Mutating a minibinder against a phage ABA sandwich protein

The starting design is a 66-residue minibinder whose two helices lie against the strands and loops of its target, a phage ABA sandwich domain-containing protein from Enterobacterales.

Starting design: NEEEEEIKEEERILERFLREQAIYFVFYLAEKLGLSEDEIQEALDIANRLVFDFMREYKAARRARQ

Target: MKLKTSELTGLALDYAVAIAQRWEIVIITEYSPSTDWEQCGQLIEKYIDDLTHMAFRGDHWVANCRAVLVDDFSIFKTQTGDTPQIAICRAVVAAQSGDEVDIPDELLEGV

Predicted starting complex, target first:
């Protein structure tokens, strides 16, 4: 099922992050970067250009990830989330996989 | 080579500044116009395209002077 990257949470988002990193095998019960700081921290170091906290209608965390270089120019993808981990994970997925992703229906039961 | 690296650093600083200003402006508009979460995301996407387009033209103009 195709879902908007900007709306992904939970297991669907965790799965999308693994696919964005081109993992061939995903053990979904062991990979949870959208809620686990240690796993999310590895994404920050590898992918994230900046992270901003906007105190607007609650917490808006804004993450920027470099997507593509075109003639020495960077294309960035910007995503928001209620937590830093959600914003970071969405930014990685948006930069690597785009604004829509295919999620197995089995993972959508917990969405 | 040192001159080229200095130019690239200046361009990185400018690009980061523009992105940061655009993010603040998007959230300023979200407050003033009552933008939905979907509208905020669209505005952020537009801002990134505008920054990219500006940087492309800026570098082209700089190279034409050389």
């Amino acid at each position: 099922m195709k879902l908007k990257t900007s709306e992904l949470t939970g297991l669907a988002l965790d799965y999308a992050v693994a696919i964005a990193q081109r993992w061939e095998i995903v053990i979904i019960t062991e990979y949870s970067p959208s809620t686990d700081w240690e796993q999310c921290g590895q994404l920050i170091e590898k992918y994230i250009d900046d992270l901003t906290h906007m105190a607007f209608r609650g917490d808006h965390w804004v993450a920027n990830c470099r997507a593509v270089l075109v003639d020495d120019f960077s294309i960035f993808k910007t995503q928001t989330g209620d937590t830093p981990q959600i914003a970071i994970c969405r930014a990685v997925v948006a930069a690597q996989s785009g604004d829509e992703v295919d999620i197995p229906d089995e993972l959508l039961e917990g969405v | 080579n040192e001159e080229e690296e200095e130019i690239k650093e200046e361009e990185r600083i400018l690009e980061r500044f523009l992105r940061e200003q655009a993010i603040y402006f998007v959230f300023y508009l979200a407050e003033k116009l009552g933008l939905s979460e979907d509208e905020i995301q669209e505005a952020l996407d537009i801002a990134n395209r505008l920054v990219f387009d500006f940087m492309r033209e800026y570098k082209a103009a700089r190279r034409a002077r050389q």

On helix 1, R16 and R19 face the target's acidic D49/D50 patch, while I23, Y24 and F27 cover a hydrophobic surface around target M54, F56 and V62. Helix 2 follows the target strand from T78 to F73. All structures and binding effects here are computed predictions, not experimental measurements.

Each variant is made from the baseline, the best design so far, and compared with it. Residues belong to the binder unless marked as the target's.

Problem: N48 on helix 2 hydrogen-bonds to target T78 and the backbone of target F76. Is N48Y affinity-enhancing, affinity-reducing or affinity-neutral?

Solution: It is predicted to be affinity-reducing. Tyrosine packs against both residues and bonds to target N64, but gives up the original hydrogen bonds. The small amide probably fits this strand better.

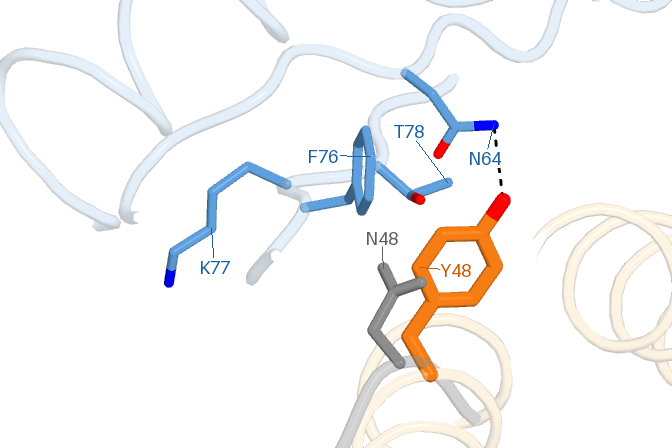
N48Y beside target N64, F76, K77 and T78, with the old side chain gray, the new one orange and target residues blue. Each close-up shows one of several predicted models, with close polar atoms joined by dashes; the description keeps to bonds found in a majority of the models.

Problem: Neither E20 on helix 1 nor R49 on helix 2 touches the target consistently. How does E20L/R49I compare with the baseline?

Solution: It is predicted to outperform the baseline, and replaces it. L20 rests against target D50, while I49 makes no lasting contact. Removing a negative charge near the acidic patch may help, though neither mutation is tested alone.

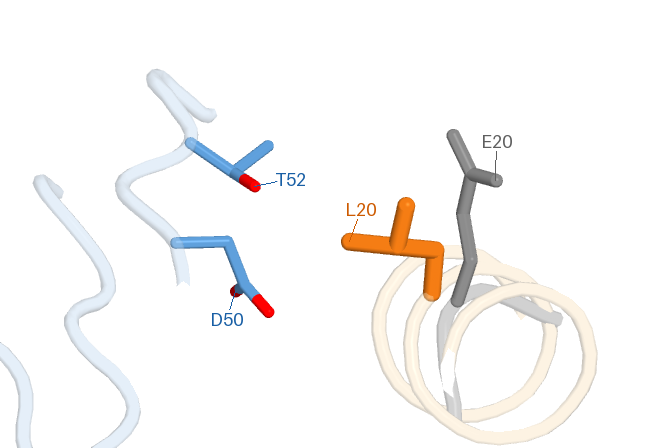
E20L beside target D50 and T52.

Problem: E15 on helix 1 touches target F76, and F52 on helix 2 covers target F73, S74 and I75. Does the binder attach better after E15F/F52V?

Solution: No, it is expected to attach less well. Both new side chains meet target F73 and F76, but N48 loses its bond to the target backbone and R56 leaves target F73. These losses may outweigh the new packing.

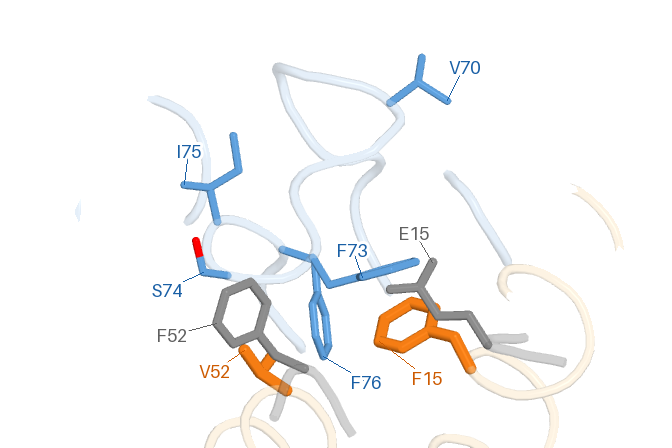
E15F/F52V beside target V70, F73, S74, I75 and F76.

Problem: E15 touches target F76, and F27 sits among target M54, F56, H60 and V62. Where does E15Q/F27W stand relative to the baseline?

Solution: Behind it in predicted binding. Q15 bonds to the backbone of target S74, W27 trades target V62 for T80, and E37 loses its salt bridge to target R57. The larger ring may disturb its surroundings.

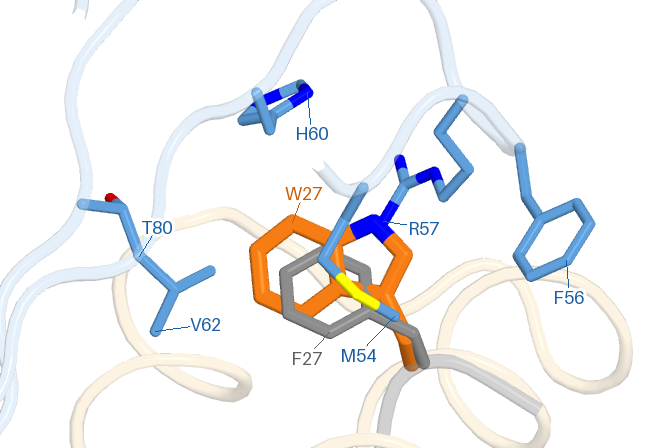
F27W beside target M54, F56, R57, H60, V62 and T80.

Problem: E15 touches target F76, while on helix 2, D53 has no regular partner and R56 lies against target F73. Would one anticipate weaker binding from E15F/D53L/R56I?

Solution: No, better binding is predicted, and this becomes the baseline. I56 keeps the contact with target F73, but neither F15 nor L53 settles on the target. The contacts do not explain the gain.

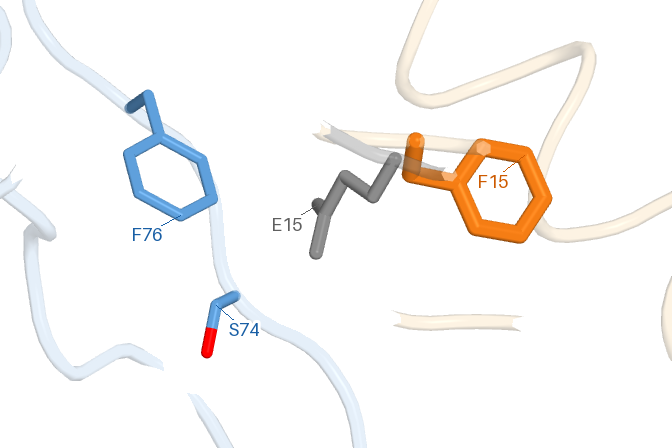
E15F beside target S74 and F76.

Problem: A60, late in helix 2, makes no sustained target contact. Does A60K enhance affinity, reduce it or leave it alone?

Solution: It is predicted to be roughly affinity-neutral, so the baseline stays. Lysine finds no partner either, which probably explains the indifference.

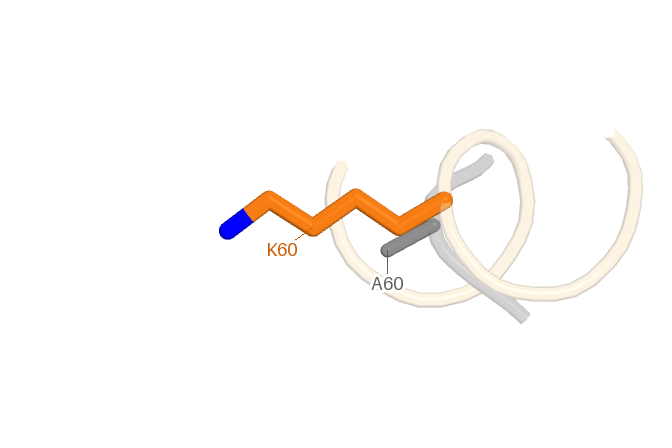
A60K, with no target residue near enough to draw.

Problem: R16 binds target D49 and D50, F27 covers the hydrophobic patch, and E37 on helix 2 engages target R57 and H60. How does R16T/F27S/E37N compare with the baseline?

Solution: It is predicted to underperform by a wide margin. The binder cannot be placed reliably, so its new contacts are unknown. Removing two salt-bridging groups and an aromatic ring plausibly takes away too much support.

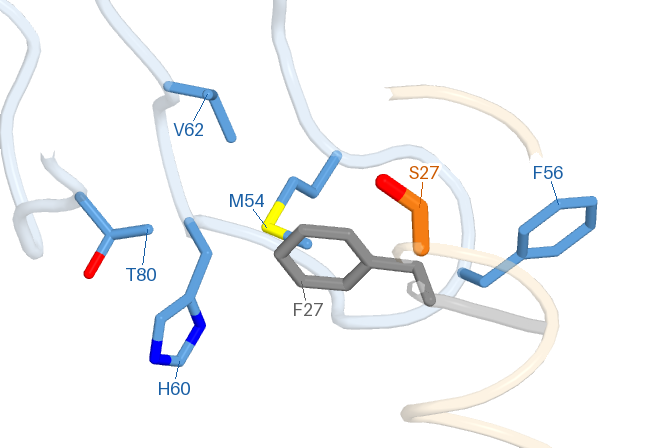
F27S beside target M54, F56, H60, V62 and T80.

Problem: F27 covers the hydrophobic patch, K32 on helix 1 has no stable contact, and Q41 on helix 2 touches target S6 and bonds to the backbone of target T78. Does F27I/K32Q/Q41D attach better?

Solution: No, it is expected to attach far less well. I27 loses target H60, Q32 only grazes target R57, and D41 bonds to target Q79 but lies near target D99. Reduced packing and charge repulsion may outweigh new salt bridges elsewhere.

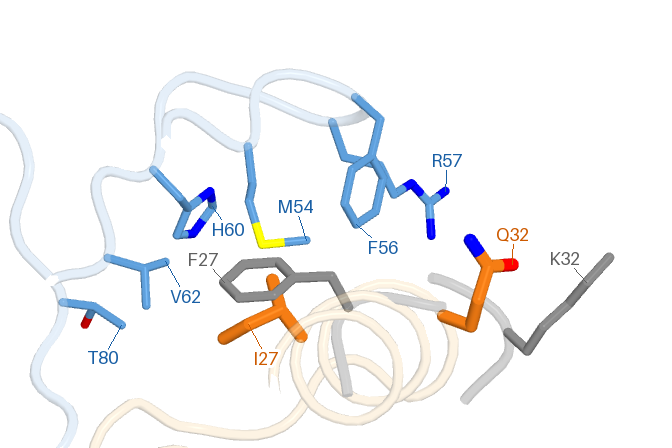
F27I/K32Q beside target M54, F56, R57, H60 and V62.

Problem: L20 lightly brushes target D50 and T52, F27 covers the hydrophobic patch, and Q41 meets target S6 and T78. Where does L20R/F27I/Q41D stand?

Solution: Far behind the baseline in predicted binding. R20 forms a salt bridge with target D50, but R19 loses its own. I27 retains only target M54, and D41 again approaches target D99. The recurring F27I/Q41D pair is the likely burden, though its members cannot be separated.

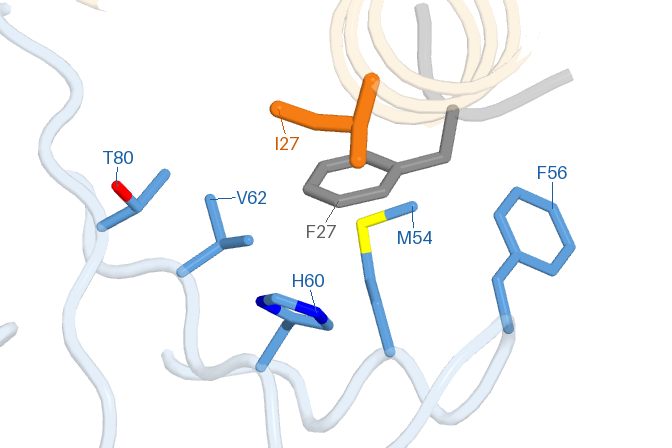
F27I beside target M54, F56, H60, V62 and T80.

Problem: R16 bonds to the backbone of target D49 and pairs with target D50, L20 brushes target D50 and T52, and A30 on helix 1 touches target F56. Would one anticipate weaker binding from R16F/L20Y/A30S?

Solution: Yes, weaker binding is predicted. F16 finds no steady partner, Y20 skims target T52, and S30 makes a backbone hydrogen bond with target R57. Lost charge pairing at the acidic patch may be responsible.

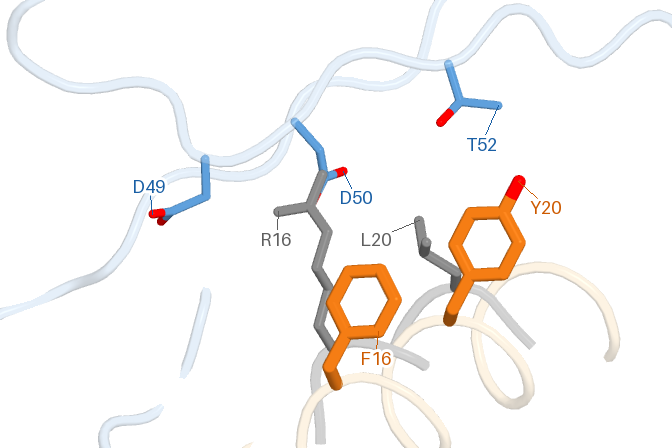
R16F/L20Y beside target D49, D50 and T52.

Problem: R19 pairs with target D49 and D50 and leans on target F76. F27 covers the hydrophobic patch, and F52 spans target F73 to I75. How should R19K/F27N/F52W be categorised?

Solution: As strongly affinity-reducing in the prediction. No trustworthy bound arrangement emerges, so contacts offer no explanation. A polar asparagine is a plausible mismatch for the hydrophobic patch, but any of these mutations could contribute.

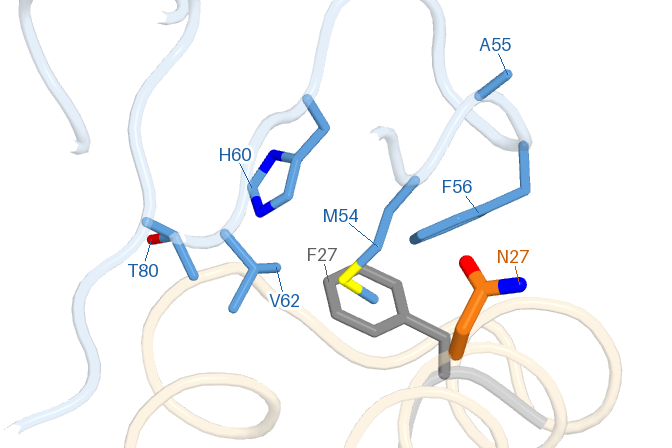
F27N beside target M54, F56, H60, V62 and T80.

Problem: I23 touches target M54 and V62, Y24 touches target M54, and A30 touches target F56. How does I23W/Y24L/A30L compare with the baseline?

Solution: It is predicted to underperform badly. W23 spreads across target D50, V62, N64 and T78, L24 keeps target M54, and L30 reaches target F56 and R57. However, L35 and E37 lose their bonds to target R57, suggesting that added bulk displaces the region around the binder's loop.

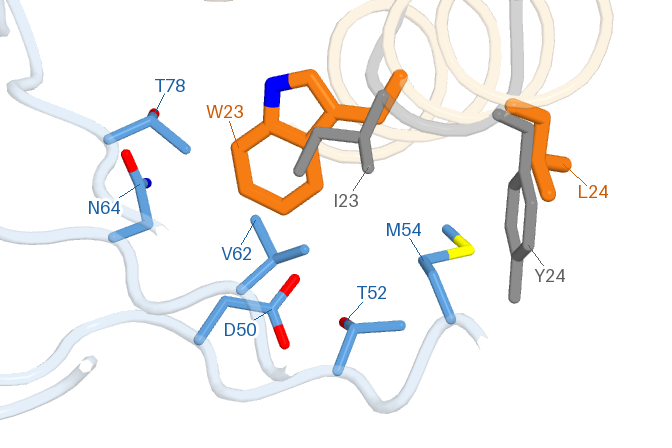
I23W/Y24L beside target D50, M54, V62, N64 and T78.

Problem: F52 lies over target F73, S74 and I75. Does the binder attach better after F52V alone?

Solution: Yes, it is predicted to attach better, and this becomes the baseline. V52 keeps target F73 and I75, while F15 gains target F73, N48 packs against target F76, and D38 pairs with target K4. The smaller side chain may let its neighbours settle. E15F/F52V fared worse earlier, without D53L/R56I, so the surrounding sequence matters.

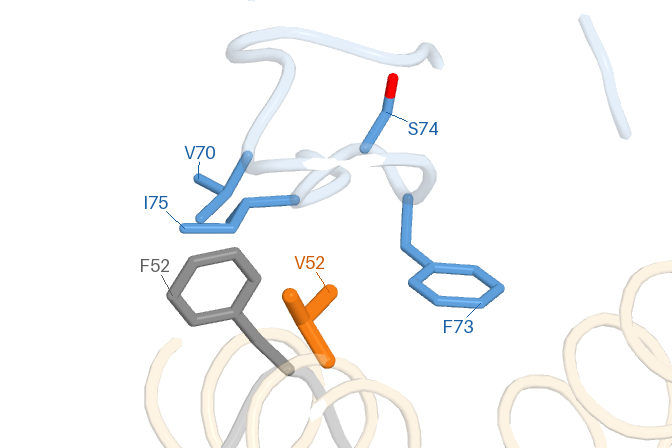
F52V beside target V70, F73, S74 and I75.

Problem: F15 now rests on target F73 and F76, and I23 on target T78. Where does F15Q/I23K stand relative to the baseline?

Solution: Behind it in modelled binding. Q15 bonds to the backbone of target S74, and K23 pairs with target D50 as R16 shifts to target D49. These polar contacts may not repay the lost aromatic packing and the cost of placing a charge beside target M54 and V62.

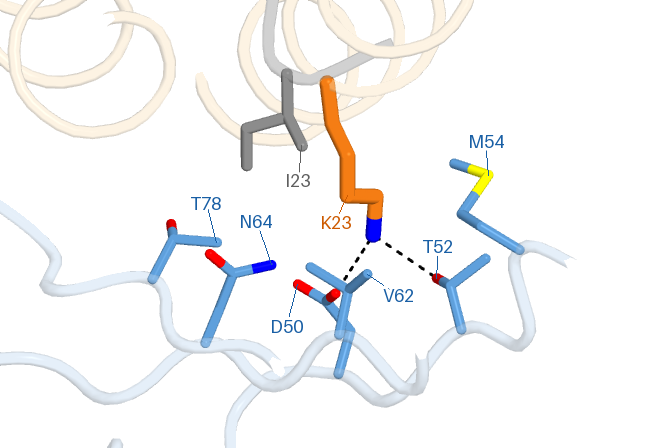
I23K beside target D50, T52, M54, V62 and T78.

Problem: R19 engages target D50 and F76, Q41 meets target S6 and Q79, and D45 on helix 2 pairs with target K77 near target D99. Would one anticipate weaker binding from R19A/Q41E/D45H?

Solution: Yes, much weaker binding is predicted. A19 keeps only target F76, E41 faces the like charge of target D99, and H45 has no lasting partner. Lost salt bridges and repulsion probably combine.

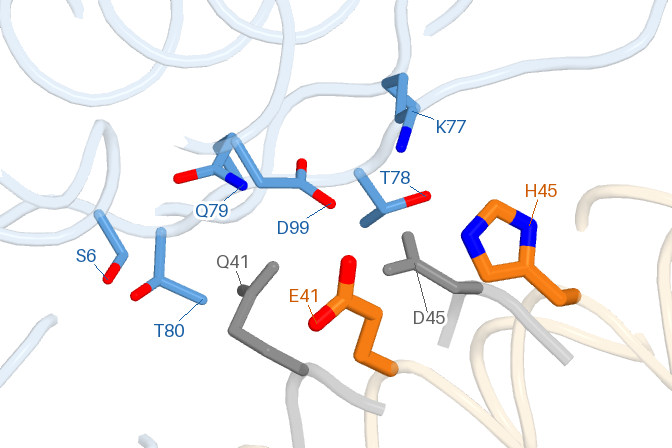
Q41E/D45H beside target S6, K77, Q79 and D99.

Problem: R19 engages target D50 and F76, and V52 sits against target F73 and I75. Is R19K/V52T affinity-enhancing, affinity-reducing or affinity-neutral?

Solution: It is predicted to be sharply affinity-reducing. Yet K19 pairs with target D49 and D50 and keeps target F76, while T52 keeps target I75 and exchanges target F73 for a bond to the backbone of target S74. Poorer hydrophobic packing along helix 2 may contribute, but the contacts hardly explain so large a drop.

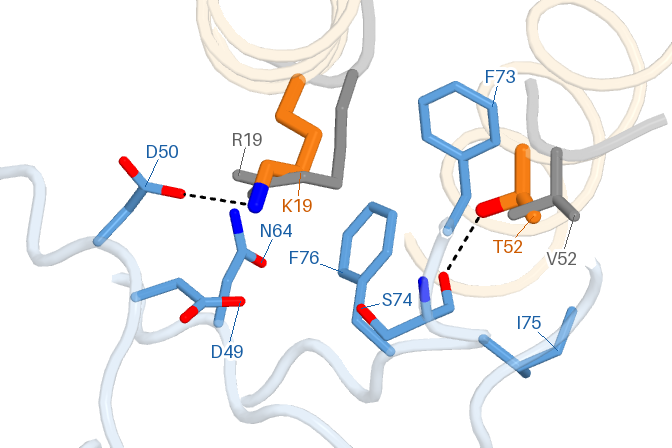
R19K/V52T beside target D49, D50, F73, S74, I75 and F76.

Problem: E11 on helix 1 touches target F73, R19 engages target D50 and F76, and S36 in the loop grazes target R57. How does E11D/R19A/S36V compare with the baseline?

Solution: It is predicted to fall far short, with a placement too uncertain to read contacts from. Losing the arginine is a reasonable suspect, given the other variants that replace it, but its effect is not isolated.

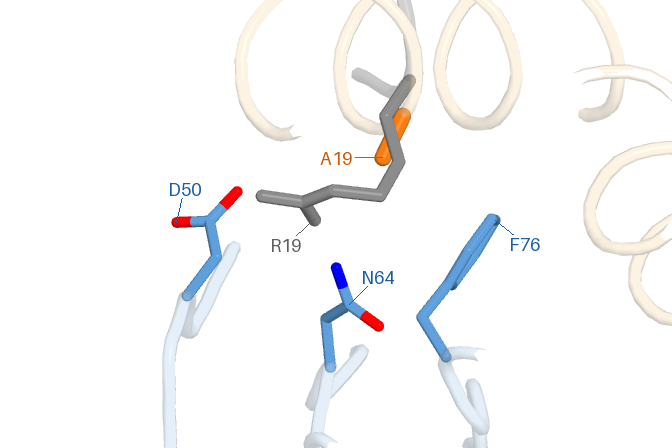
R19A beside target D50, N64 and F76.

Problem: R19 forms a salt bridge with target D50, and D45 forms one with target K77. Does the binder attach better after R19T/D45K?

Solution: No, it is expected to attach much less well. T19 scarcely reaches target N64 and F76, and K45 finds no stable partner, not even the acidic target D99. The missing salt bridges are a likely cause.

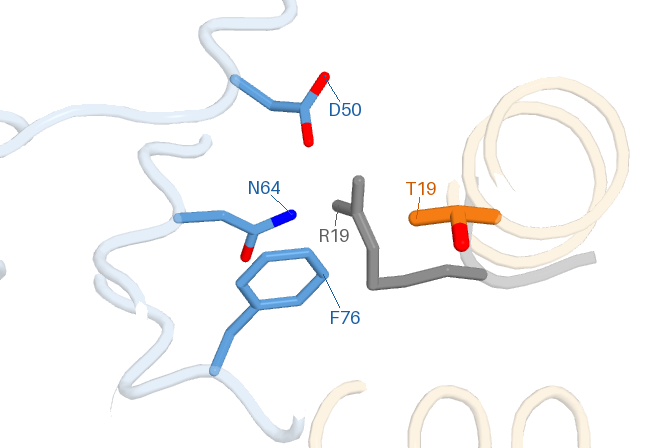
R19T beside target D50, N64 and F76.

Problem: F15 rests on target F73 and F76, and K59 on helix 2 pairs with target D71 and D72. Where does F15N/K59A stand?

Solution: Behind the baseline in predicted binding. N15 only brushes target F73, and A59 touches that ring but cannot pair with the acidic loop. Both aromatic packing and charge pairing probably suffer.

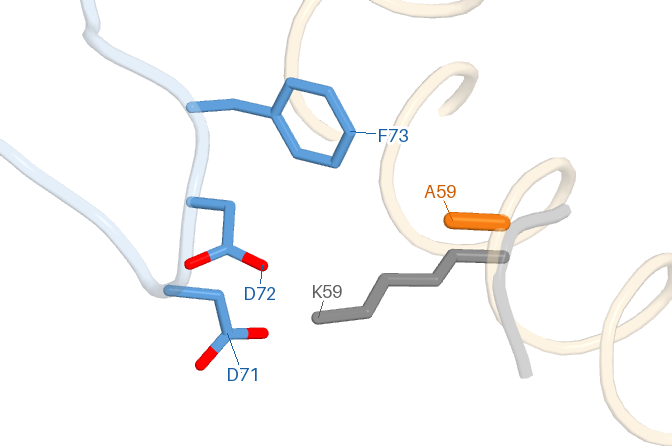
K59A beside target D71, D72 and F73.

The best design overall carries E15F/E20L/R49I/F52V/D53L/R56I. It is predicted to bind far better than the starting design, and its interface is modelled with confidence.

Final design: NEEEEEIKEEERILFRFLRLQAIYFVFYLAEKLGLSEDEIQEALDIANILVVLFMIEYKAARRARQ

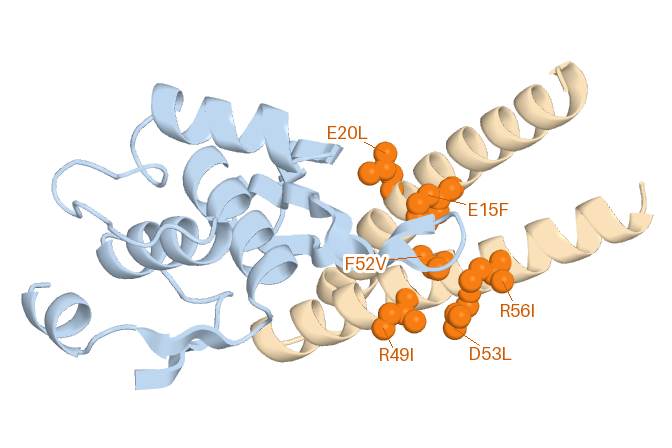
The final complex, with the target pale blue, the binder pale orange and side chains that differ from the start as orange spheres.

On helix 1, the predictions favor arginines at positions 16 and 19 facing the target's acidic patch, and phenylalanine at 27 on target M54, F56 and V62, supported by I23, Y24 and a small A30. Every variant replacing R19 or F27 fares worse, even with lysine at 19 or tryptophan at 27, although all carry other mutations too. F15 supplies a ring against target F73 and F76, and an uncharged L20 sits beside target D50.

On helix 2, they favor neutral amides at 41 and 48 for hydrogen bonding to the target strand, and a compact hydrophobic valine at 52 against target F73 and I75, flanked by I49 and I56. Positions 48 and 52 have the most direct evidence, from single mutations. Complementary charges complete the modelled interface: E37 with target R57, D38 with target K4, D45 with target K77, and K59 with target D71 and D72.

The predictions argue against an acid at 41 near target D99, small polar residues at 27, extra bulk at 23 and 30 together, and new contacts that come at the cost of the N48 hydrogen bonds.